# Designing a minibinder against a flagellar chaperone

The target was a flagellar biosynthesis/type III secretory pathway chaperone from Gammaproteobacteria.

Target sequence: MLDSNVTNFLKTAMSREETLCQTLFELLADEQKCYETQNIDEISTILKEKSKLLDELEKSSEHRLAVFGIKSLLKNHQDIYEQQIANNTELLDQWKSLKTAMFRCKTQNEINGRIIDLSQKSLERTVNIFKQSLRPNNLTTYSSKGKAQQTQLHISSAKA

Starting binder sequence: MEEEDDEREERREFYRTFLRSLLLSGALITARAIREGTMSKEEIKEEIEKFFDYVFEWYEEKAKNYISEEDYSRMIELFHRFFQALKEL

In silico complex, binder last:
Amino acid sequence: MLDSNVTNFLKTAMSREETLCQTLFELLADEQKCYETQNIDEISTILKEKSKLLDELEKSSEHRLAVFGIKSLLKNHQDIYEQQIANNTELLDQWKSLKTAMFRCKTQNEINGRIIDLSQKSLERTVNIFKQSLRPNNLTTYSSKGKAQQTQLHISSAKA
Amino acid sequence: MEEEDDEREERREFYRTFLRSLLLSGALITARAIREGTMSKEEIKEEIEKFFDYVFEWYEEKAKNYISEEDYSRMIELFHRFFQALKEL
Repeated sequence: MLDSNVTNFLKTAMSREETLCQTLFELLADEQKCYETQNIDEISTILKEKSKLLDELEKSSEHRLAVFGIKSLLKNHQDIYEQQIANNTELLDQWKSLKTAMFRCKTQNEINGRIIDLSQKSLERTVNIFKQSLRPNNLTTYSSKGKAQQTQLHISSAKA
Repeated sequence: MEEEDDEREERREFYRTFLRSLLLSGALITARAIREGTMSKEEIKEEIEKFFDYVFEWYEEKAKNYISEEDYSRMIELFHRFFQALKEL
């Protein structure tokens, strides 16, 4: 059974970590809006804040896991942690709340990843050169004015 | 869920998405500077070099435990080609 001091530490640590996750969610939502409205300058500010927050989350998780000697980079560290607190209903409830907050961040991050991909593709169309530079051998017309044109005939993939 | 615990993979995806957003935002700012003529081509080249130095420092200090060297190199190479294309505009 866990010591009362350890139990209180874990409750406090998980509560703080949940607050950090809620803050991260707000930053991710703000980032989405910036891409949608093309507020490029604000994205840089958001990324600086996000970097600090990710660092704080990592340290908070490491301190919490250290109670049981669990390394945060260890595969399945969350399952191992859950096993350590399994006999304490209050800790399990707090853990479920933290997992819910982490899941909201995961979902929002996936949305942002798709928006970043769309924004990158839009920029590629504006530049046009990037997409053509990835084609193996049909770009001679565009990259060197006056070169003979070719139909797309070659599929060799090892051109980098 | 897949057959492995994906909570570690979720943390890694946050760092990968962060790097993608960082690189894309740098490319967007650079494209704007070119379009608006606010910086000379030499100034743009210097700012791009500083930007990639910053990205590498961030990777080494914050992200190397989450983004493999292979993934990092692949993402950087993609954006190097993109920035080269921008400099030629």

All structures and binding outcomes described here were computed by a prediction model, not measured.

## Round 1

Mutating Asp5 to Thr, Phe18 to Arg, Ser21 to Gly and Ala31 to Ile in the starting binder was predicted to weaken binding greatly. No reliable complex emerged. In the binder's first helix, Phe18 had rested against target Leu47, Lys50 and Ser51, while Ser21 had hydrogen-bonded to Glu31 and Tyr35. Glycine lacks that hydroxyl and destabilizes helices, and arginine might repel Lys50, but neither mutation was tested alone.

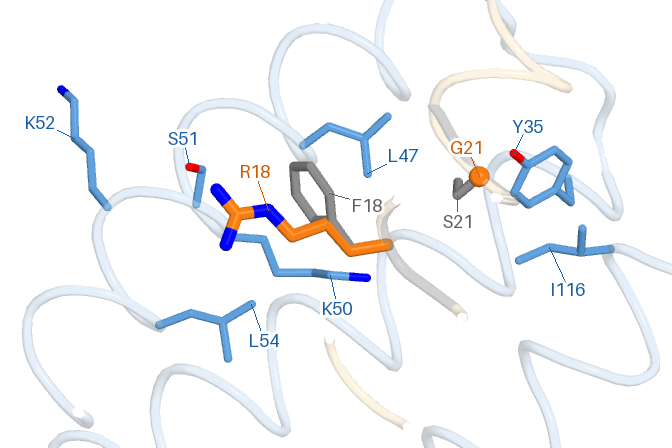
Phe18 to Arg and Ser21 to Gly, overlaid on the earlier pose near target Tyr35, Leu47 and Lys50, with old side chains gray, new ones orange and target residues blue. Each close-up shows one of several predicted models, with close polar atoms joined by dashes; some don't hold up in repeat predictions, and the text doesn't count them.

## Round 2

The model estimated that mutating binder Leu22 to Gln diminished binding. Both side chains touched target Leu47, but a polar amide is probably a poorer partner for that hydrocarbon surface.

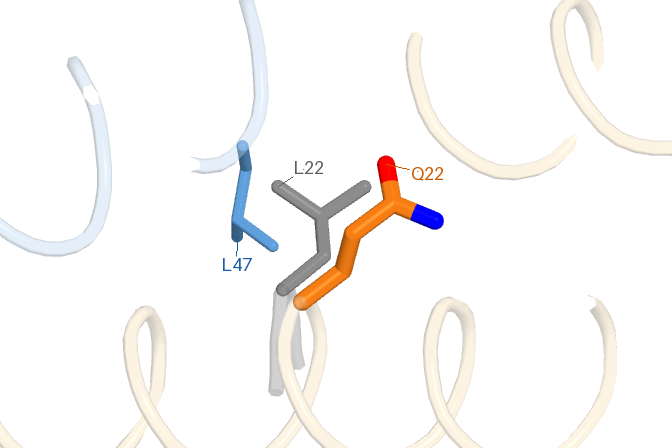
Leu22 to Gln beside target Leu47.

## Round 3

Against the starting design, Phe14 to Leu was predicted to give a better binder. The ring had lain against target Cys105, Lys106 and Asn109. In a shifted pose, leucine kept Asn109 and reached Leu24 and Leu54, suggesting that a smaller aliphatic group fitted these leucines better. Binder Glu7 also gained a salt bridge to target Arg64, although it approached the like-charged Glu17. This variant became the best design so far.

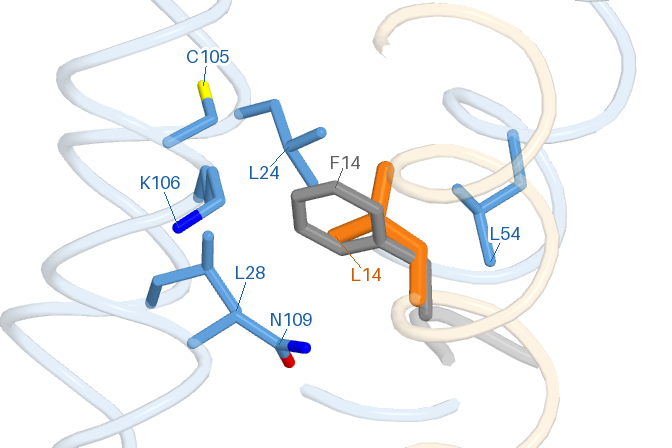
Phe14 to Leu among target Leu24, Leu54, Cys105, Lys106 and Asn109.

## Round 4

Changing Arg8 to Leu in the binder left predicted binding about the same. Leucine preserved contact with Leu73 in a target loop but lost the hydrogen bond to its backbone, so that bond appeared dispensable. The mutation was not kept.

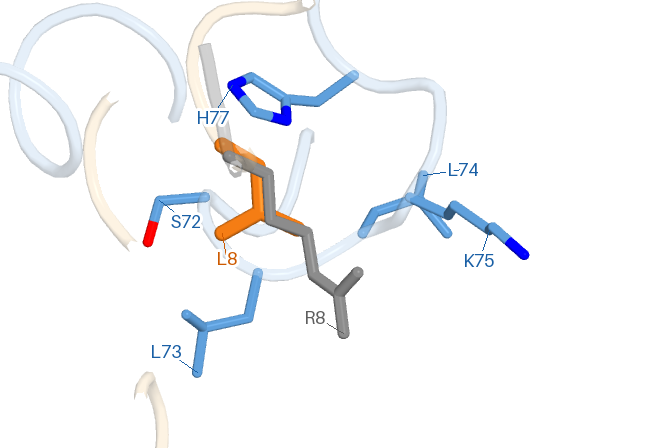
Arg8 to Leu beside target Leu73.

## Round 5

The model estimated that Ser21 to Asn, Lys50 to Asn, Glu77 to Asn and Phe82 to Tyr together sharply diminished binding. It found no dependable pose. Binder residues 50 and 77 had made no lasting target contact, and Phe82 had touched target Glu124. The longer asparagine may have disrupted Ser21's hydrogen bonds to Glu31 and Tyr35, although the other mutations could have contributed.

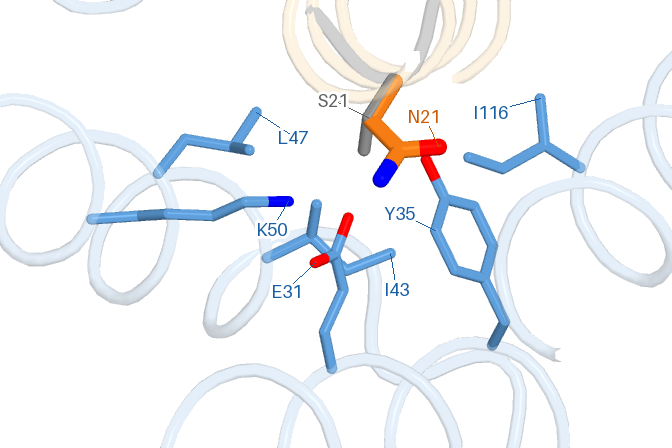
Ser21 to Asn, overlaid on the earlier pose near target Glu31, Tyr35 and Leu47.

## Round 6

Against the best design so far, Glu46 to Ser was predicted to leave an essentially unchanged binder. Neither residue, in the binder's second helix, engaged the target consistently, and the glutamate stayed.

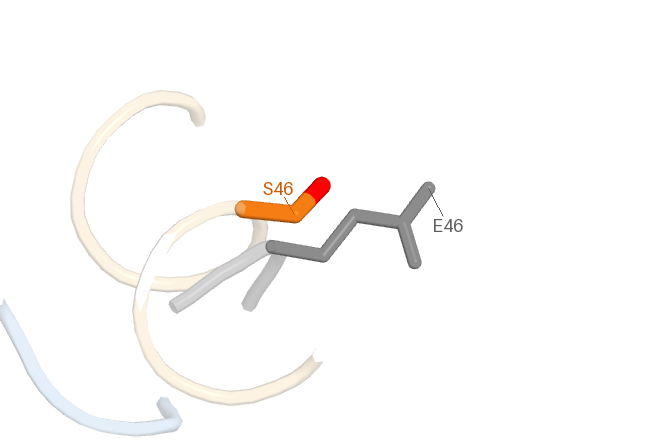
Glu46 to Ser, with no target residue close enough to draw.

## Round 7

Mutating Asp6 to Glu, Arg8 to Asp, Arg20 to Asp and Tyr66 to His in the binder was predicted to weaken binding severely. The complex could not be modelled with confidence. Binder Arg20 had formed a salt bridge with target Asp117, which an aspartate would be expected to repel. Arg8 and Tyr66 had both touched target Leu73, and Tyr66 had hydrogen-bonded to Glu58, so several contacts were at risk together.

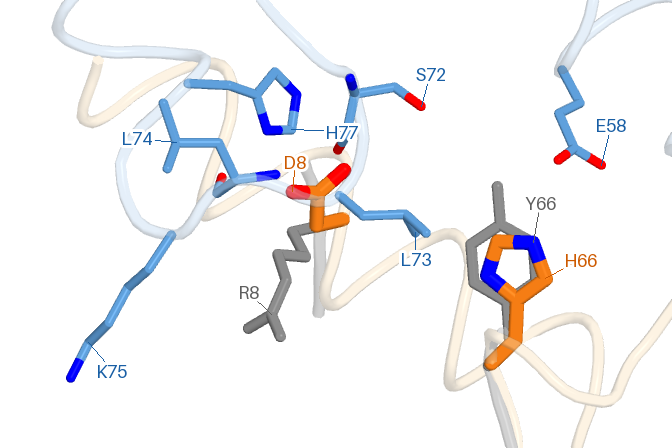
Arg8 to Asp and Tyr66 to His, overlaid on the earlier pose near target Glu58 and Leu73.

## Round 8

The model estimated that Asp5 to Ser, in the binder's N-terminal loop, did not appreciably change binding. Aspartate had hydrogen-bonded to target His77 and the Gln78 backbone. In a shifted pose, serine retained a bond to His77 and made a backbone bond with Lys75, apparently an even exchange. It was not adopted here.

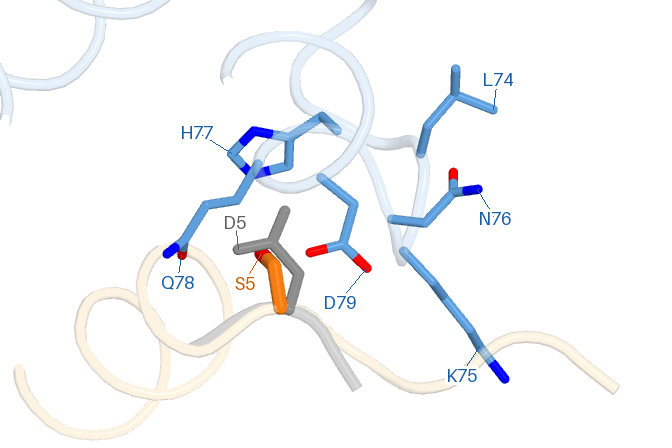
Asp5 to Ser near target Lys75, His77 and Gln78.

## Round 9

Against the best design so far, Arg35 to Ile gave a binder of similar predicted strength. Isoleucine reached target Phe130, whereas arginine had lacked a steady partner. However, the pose moved and binder Leu86 left target Val127, perhaps cancelling the gain. Arginine was retained.

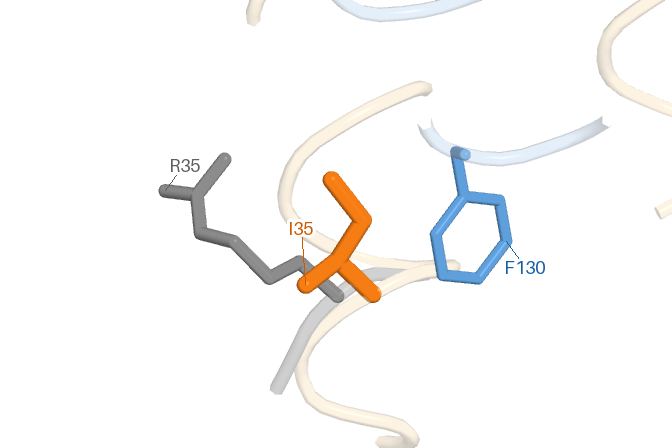
Arg35 to Ile beside target Phe130.

## Round 10

Introducing Arg8 to Glu, Leu14 to Phe, Phe18 to Gln and Asp53 to Glu into the binder was predicted to weaken binding. Glu8 lost target Leu73, while Gln18 added hydrogen bonds to Lys50 and Ser51. Phe14 no longer reached target Leu24, and the shifted pose broke binder Glu7's salt bridge. The result agreed with round 3 without isolating position 14.

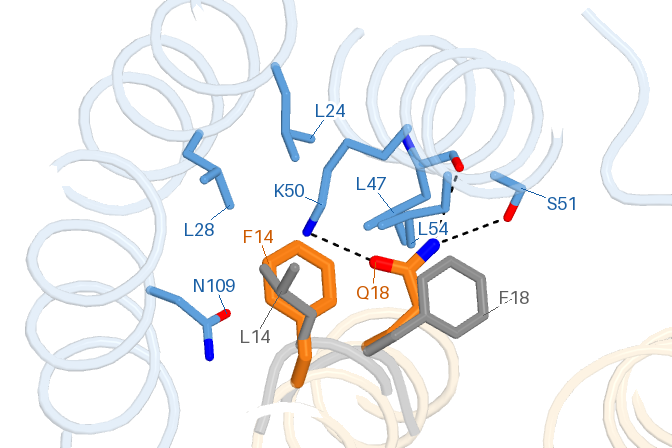
Leu14 to Phe and Phe18 to Gln near target Leu24, Lys50, Ser51 and Leu54.

## Round 11

The model estimated that Glu2 to His, Leu28 to Ser, Phe52 to Met and Glu77 to Ser greatly diminished binding. No trustworthy pose remained. Of these binder residues, only Leu28 had consistently touched the target, at Ile40 and Leu123. A small polar serine would leave that hydrophobic patch poorly covered, although replacing Phe52 might also have disturbed the binder's fold.

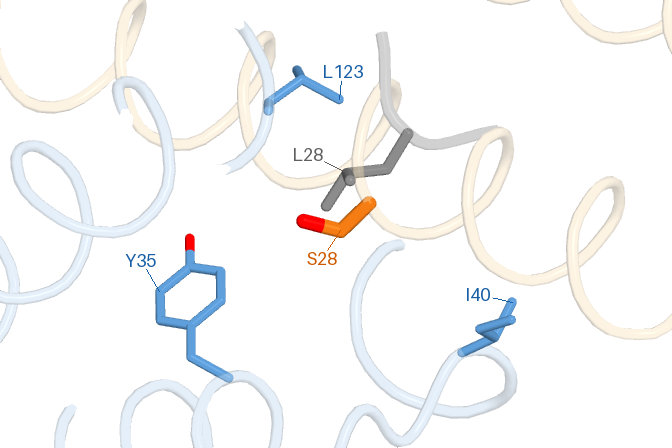
Leu28 to Ser near target Tyr35, Ile40 and Leu123.

## Round 12

Against the best design so far, Asp5 to Ser, Phe18 to Thr, Ser25 to Leu and Phe82 to Thr were predicted to give a better binder. Ser25 had only grazed the target, whereas leucine settled against Ile40, Ile43 and Ser44, plausibly burying more hydrophobic surface. Both threonines added hydrogen bonds where rings had simply packed: Thr18 to target Lys50, and Thr82, in the third helix, to Glu124. Ser5 again bonded to the target Lys75 backbone. Serine alone had made little difference, so the gain probably involved the other mutations. All four were carried forward.

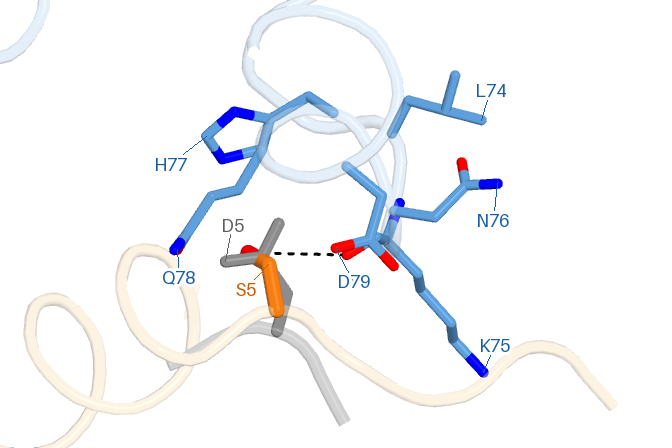
Asp5 to Ser beside target Lys75 and Gln78.

## Round 13

Mutating Glu3 to Lys, Glu4 to Met, Ile29 to Val and Lys62 to Phe in the binder left predicted binding roughly as it was. Met4 reached target Lys99 and Phe103, and Phe62 lay against Ser51 and Asp55. Val29, like isoleucine, merely brushed Ile40. Losing the contacts of binder Ser5 and the salt bridge of Glu7 may have offset the new packing. The set was not kept.

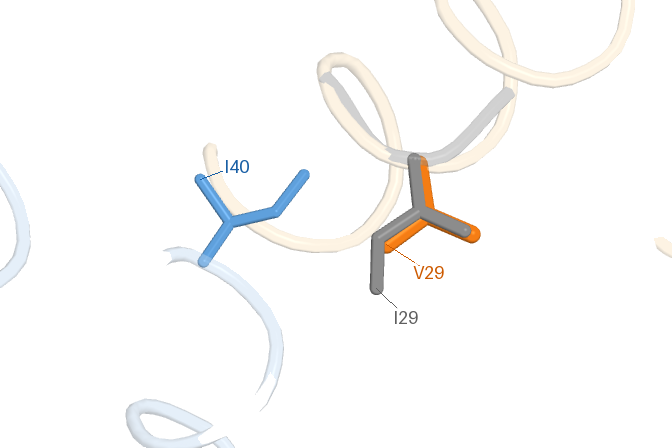
Ile29 to Val near target Ile40, with the old binder overlaid on the new pose.

## Round 14

The model estimated that Leu14 to His, Thr17 to His, Ile34 to Ala and Glu36 to Phe diminished binding. Binder positions 34 and 36 made no steady target contact. His17 preserved threonine's hydrogen bonding to target Asn109, but His14 lost leucine's contacts with target Leu24 and Leu28. A polar ring probably suited this hydrophobic site less well, although it was not tested separately.

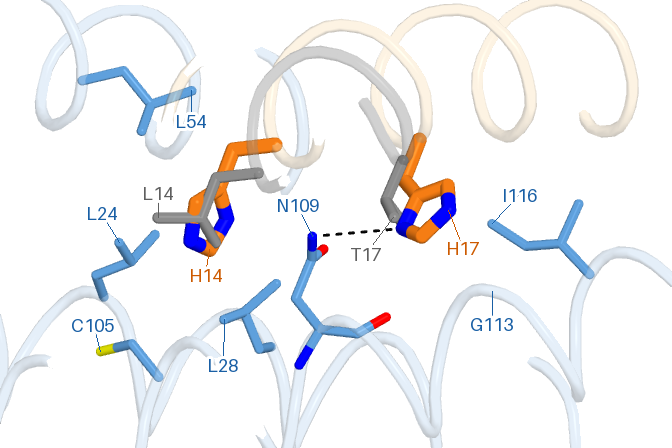
Leu14 to His and Thr17 to His near target Leu24, Leu28, Leu54 and Asn109.

## Round 15

Against the best design so far, Leu25 to Ile, Arg35 to Ser, Asn65 to Asp and Leu86 to Phe were predicted to give a much poorer binder. Ile25 exchanged target Ser44 for Tyr35, Asp65 lost Leu73, and Phe86 stayed on Val127. Binder Ser5 and Glu7 lost contacts, but those losses had been tolerated in round 13. These modest changes did not explain so large a drop.

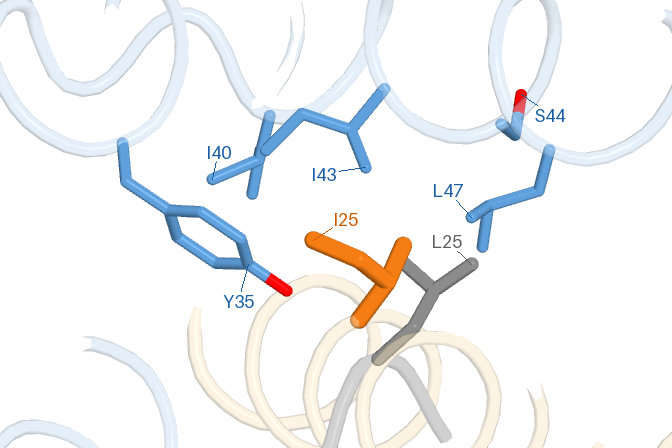
Leu25 to Ile among target Tyr35, Ile40, Ile43 and Ser44.

## Round 16

Changing Glu13 to Lys, Leu28 to Phe, Glu88 to Ala and Leu89 to Glu in the binder was predicted to weaken binding greatly. Lys13 kept a backbone bond to target Asn109. Phe28 added Tyr35 and Ser119 to its neighbors, but its bulk may have caused the accompanying shift in pose. Ala88 lost the salt bridge to target Lys131. The terminal Leu89 had covered target Val127, Phe130, Lys131 and Leu134, whereas glutamate scarcely reached Phe130, probably because a charge suited this largely hydrophobic patch poorly.

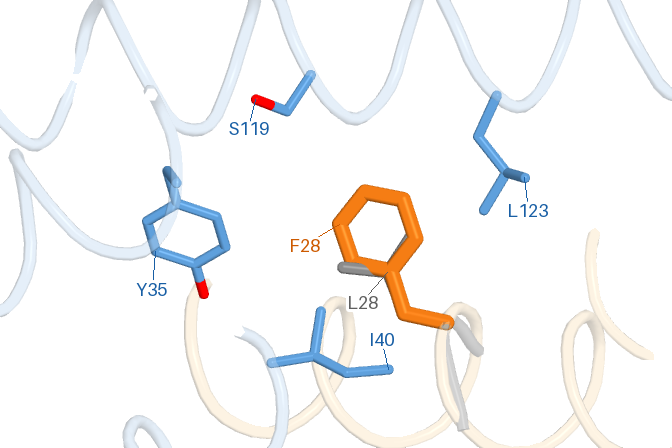
Leu28 to Phe near target Tyr35, Ile40, Ser119 and Leu123, with the old binder overlaid on the new pose.

## The final design

The best design came from round 12 and combined Phe14 to Leu with Asp5 to Ser, Phe18 to Thr, Ser25 to Leu and Phe82 to Thr. Its interface was modelled confidently, and its predicted binding was far better than the starting design's.

Final binder sequence: MEEESDEREERRELYRTTLRSLLLLGALITARAIREGTMSKEEIKEEIEKFFDYVFEWYEEKAKNYISEEDYSRMIELFHRTFQALKEL

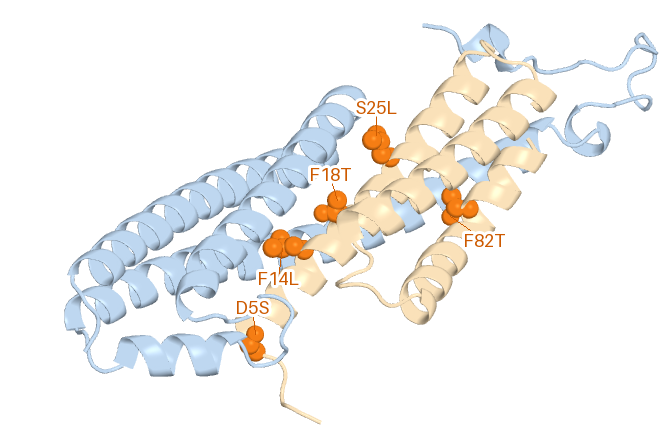
The final complex, with the target pale blue, the binder pale orange and side chains that differ from the start shown as orange spheres.

## What the predictions favored

The binder's first helix carried most of the interface. Single mutations supported leucine at position 14, facing target Leu24, Leu28 and Leu54, and at position 22, facing Leu47. Combined mutations also pointed to leucine at 25 and 28, around target Ile40, and at 89, against Phe130 and Leu134.

Polar partners complemented this packing, though none was tested alone: binder Ser21 for target Glu31 and Tyr35, Arg20 for Asp117, Glu88 for Lys131, and Thr18 and Thr82 for Lys50 and Glu124. Binder positions 5, 8, 35 and 46 tolerated the single mutations tried.

Overall, the predictions favored aliphatic side chains on the target's hydrophobic patches, with short hydrogen-bonding residues beside them. They argued against placing polar groups on those patches, using rings at 14 or 28, replacing Ser21, or reversing the charge at position 20.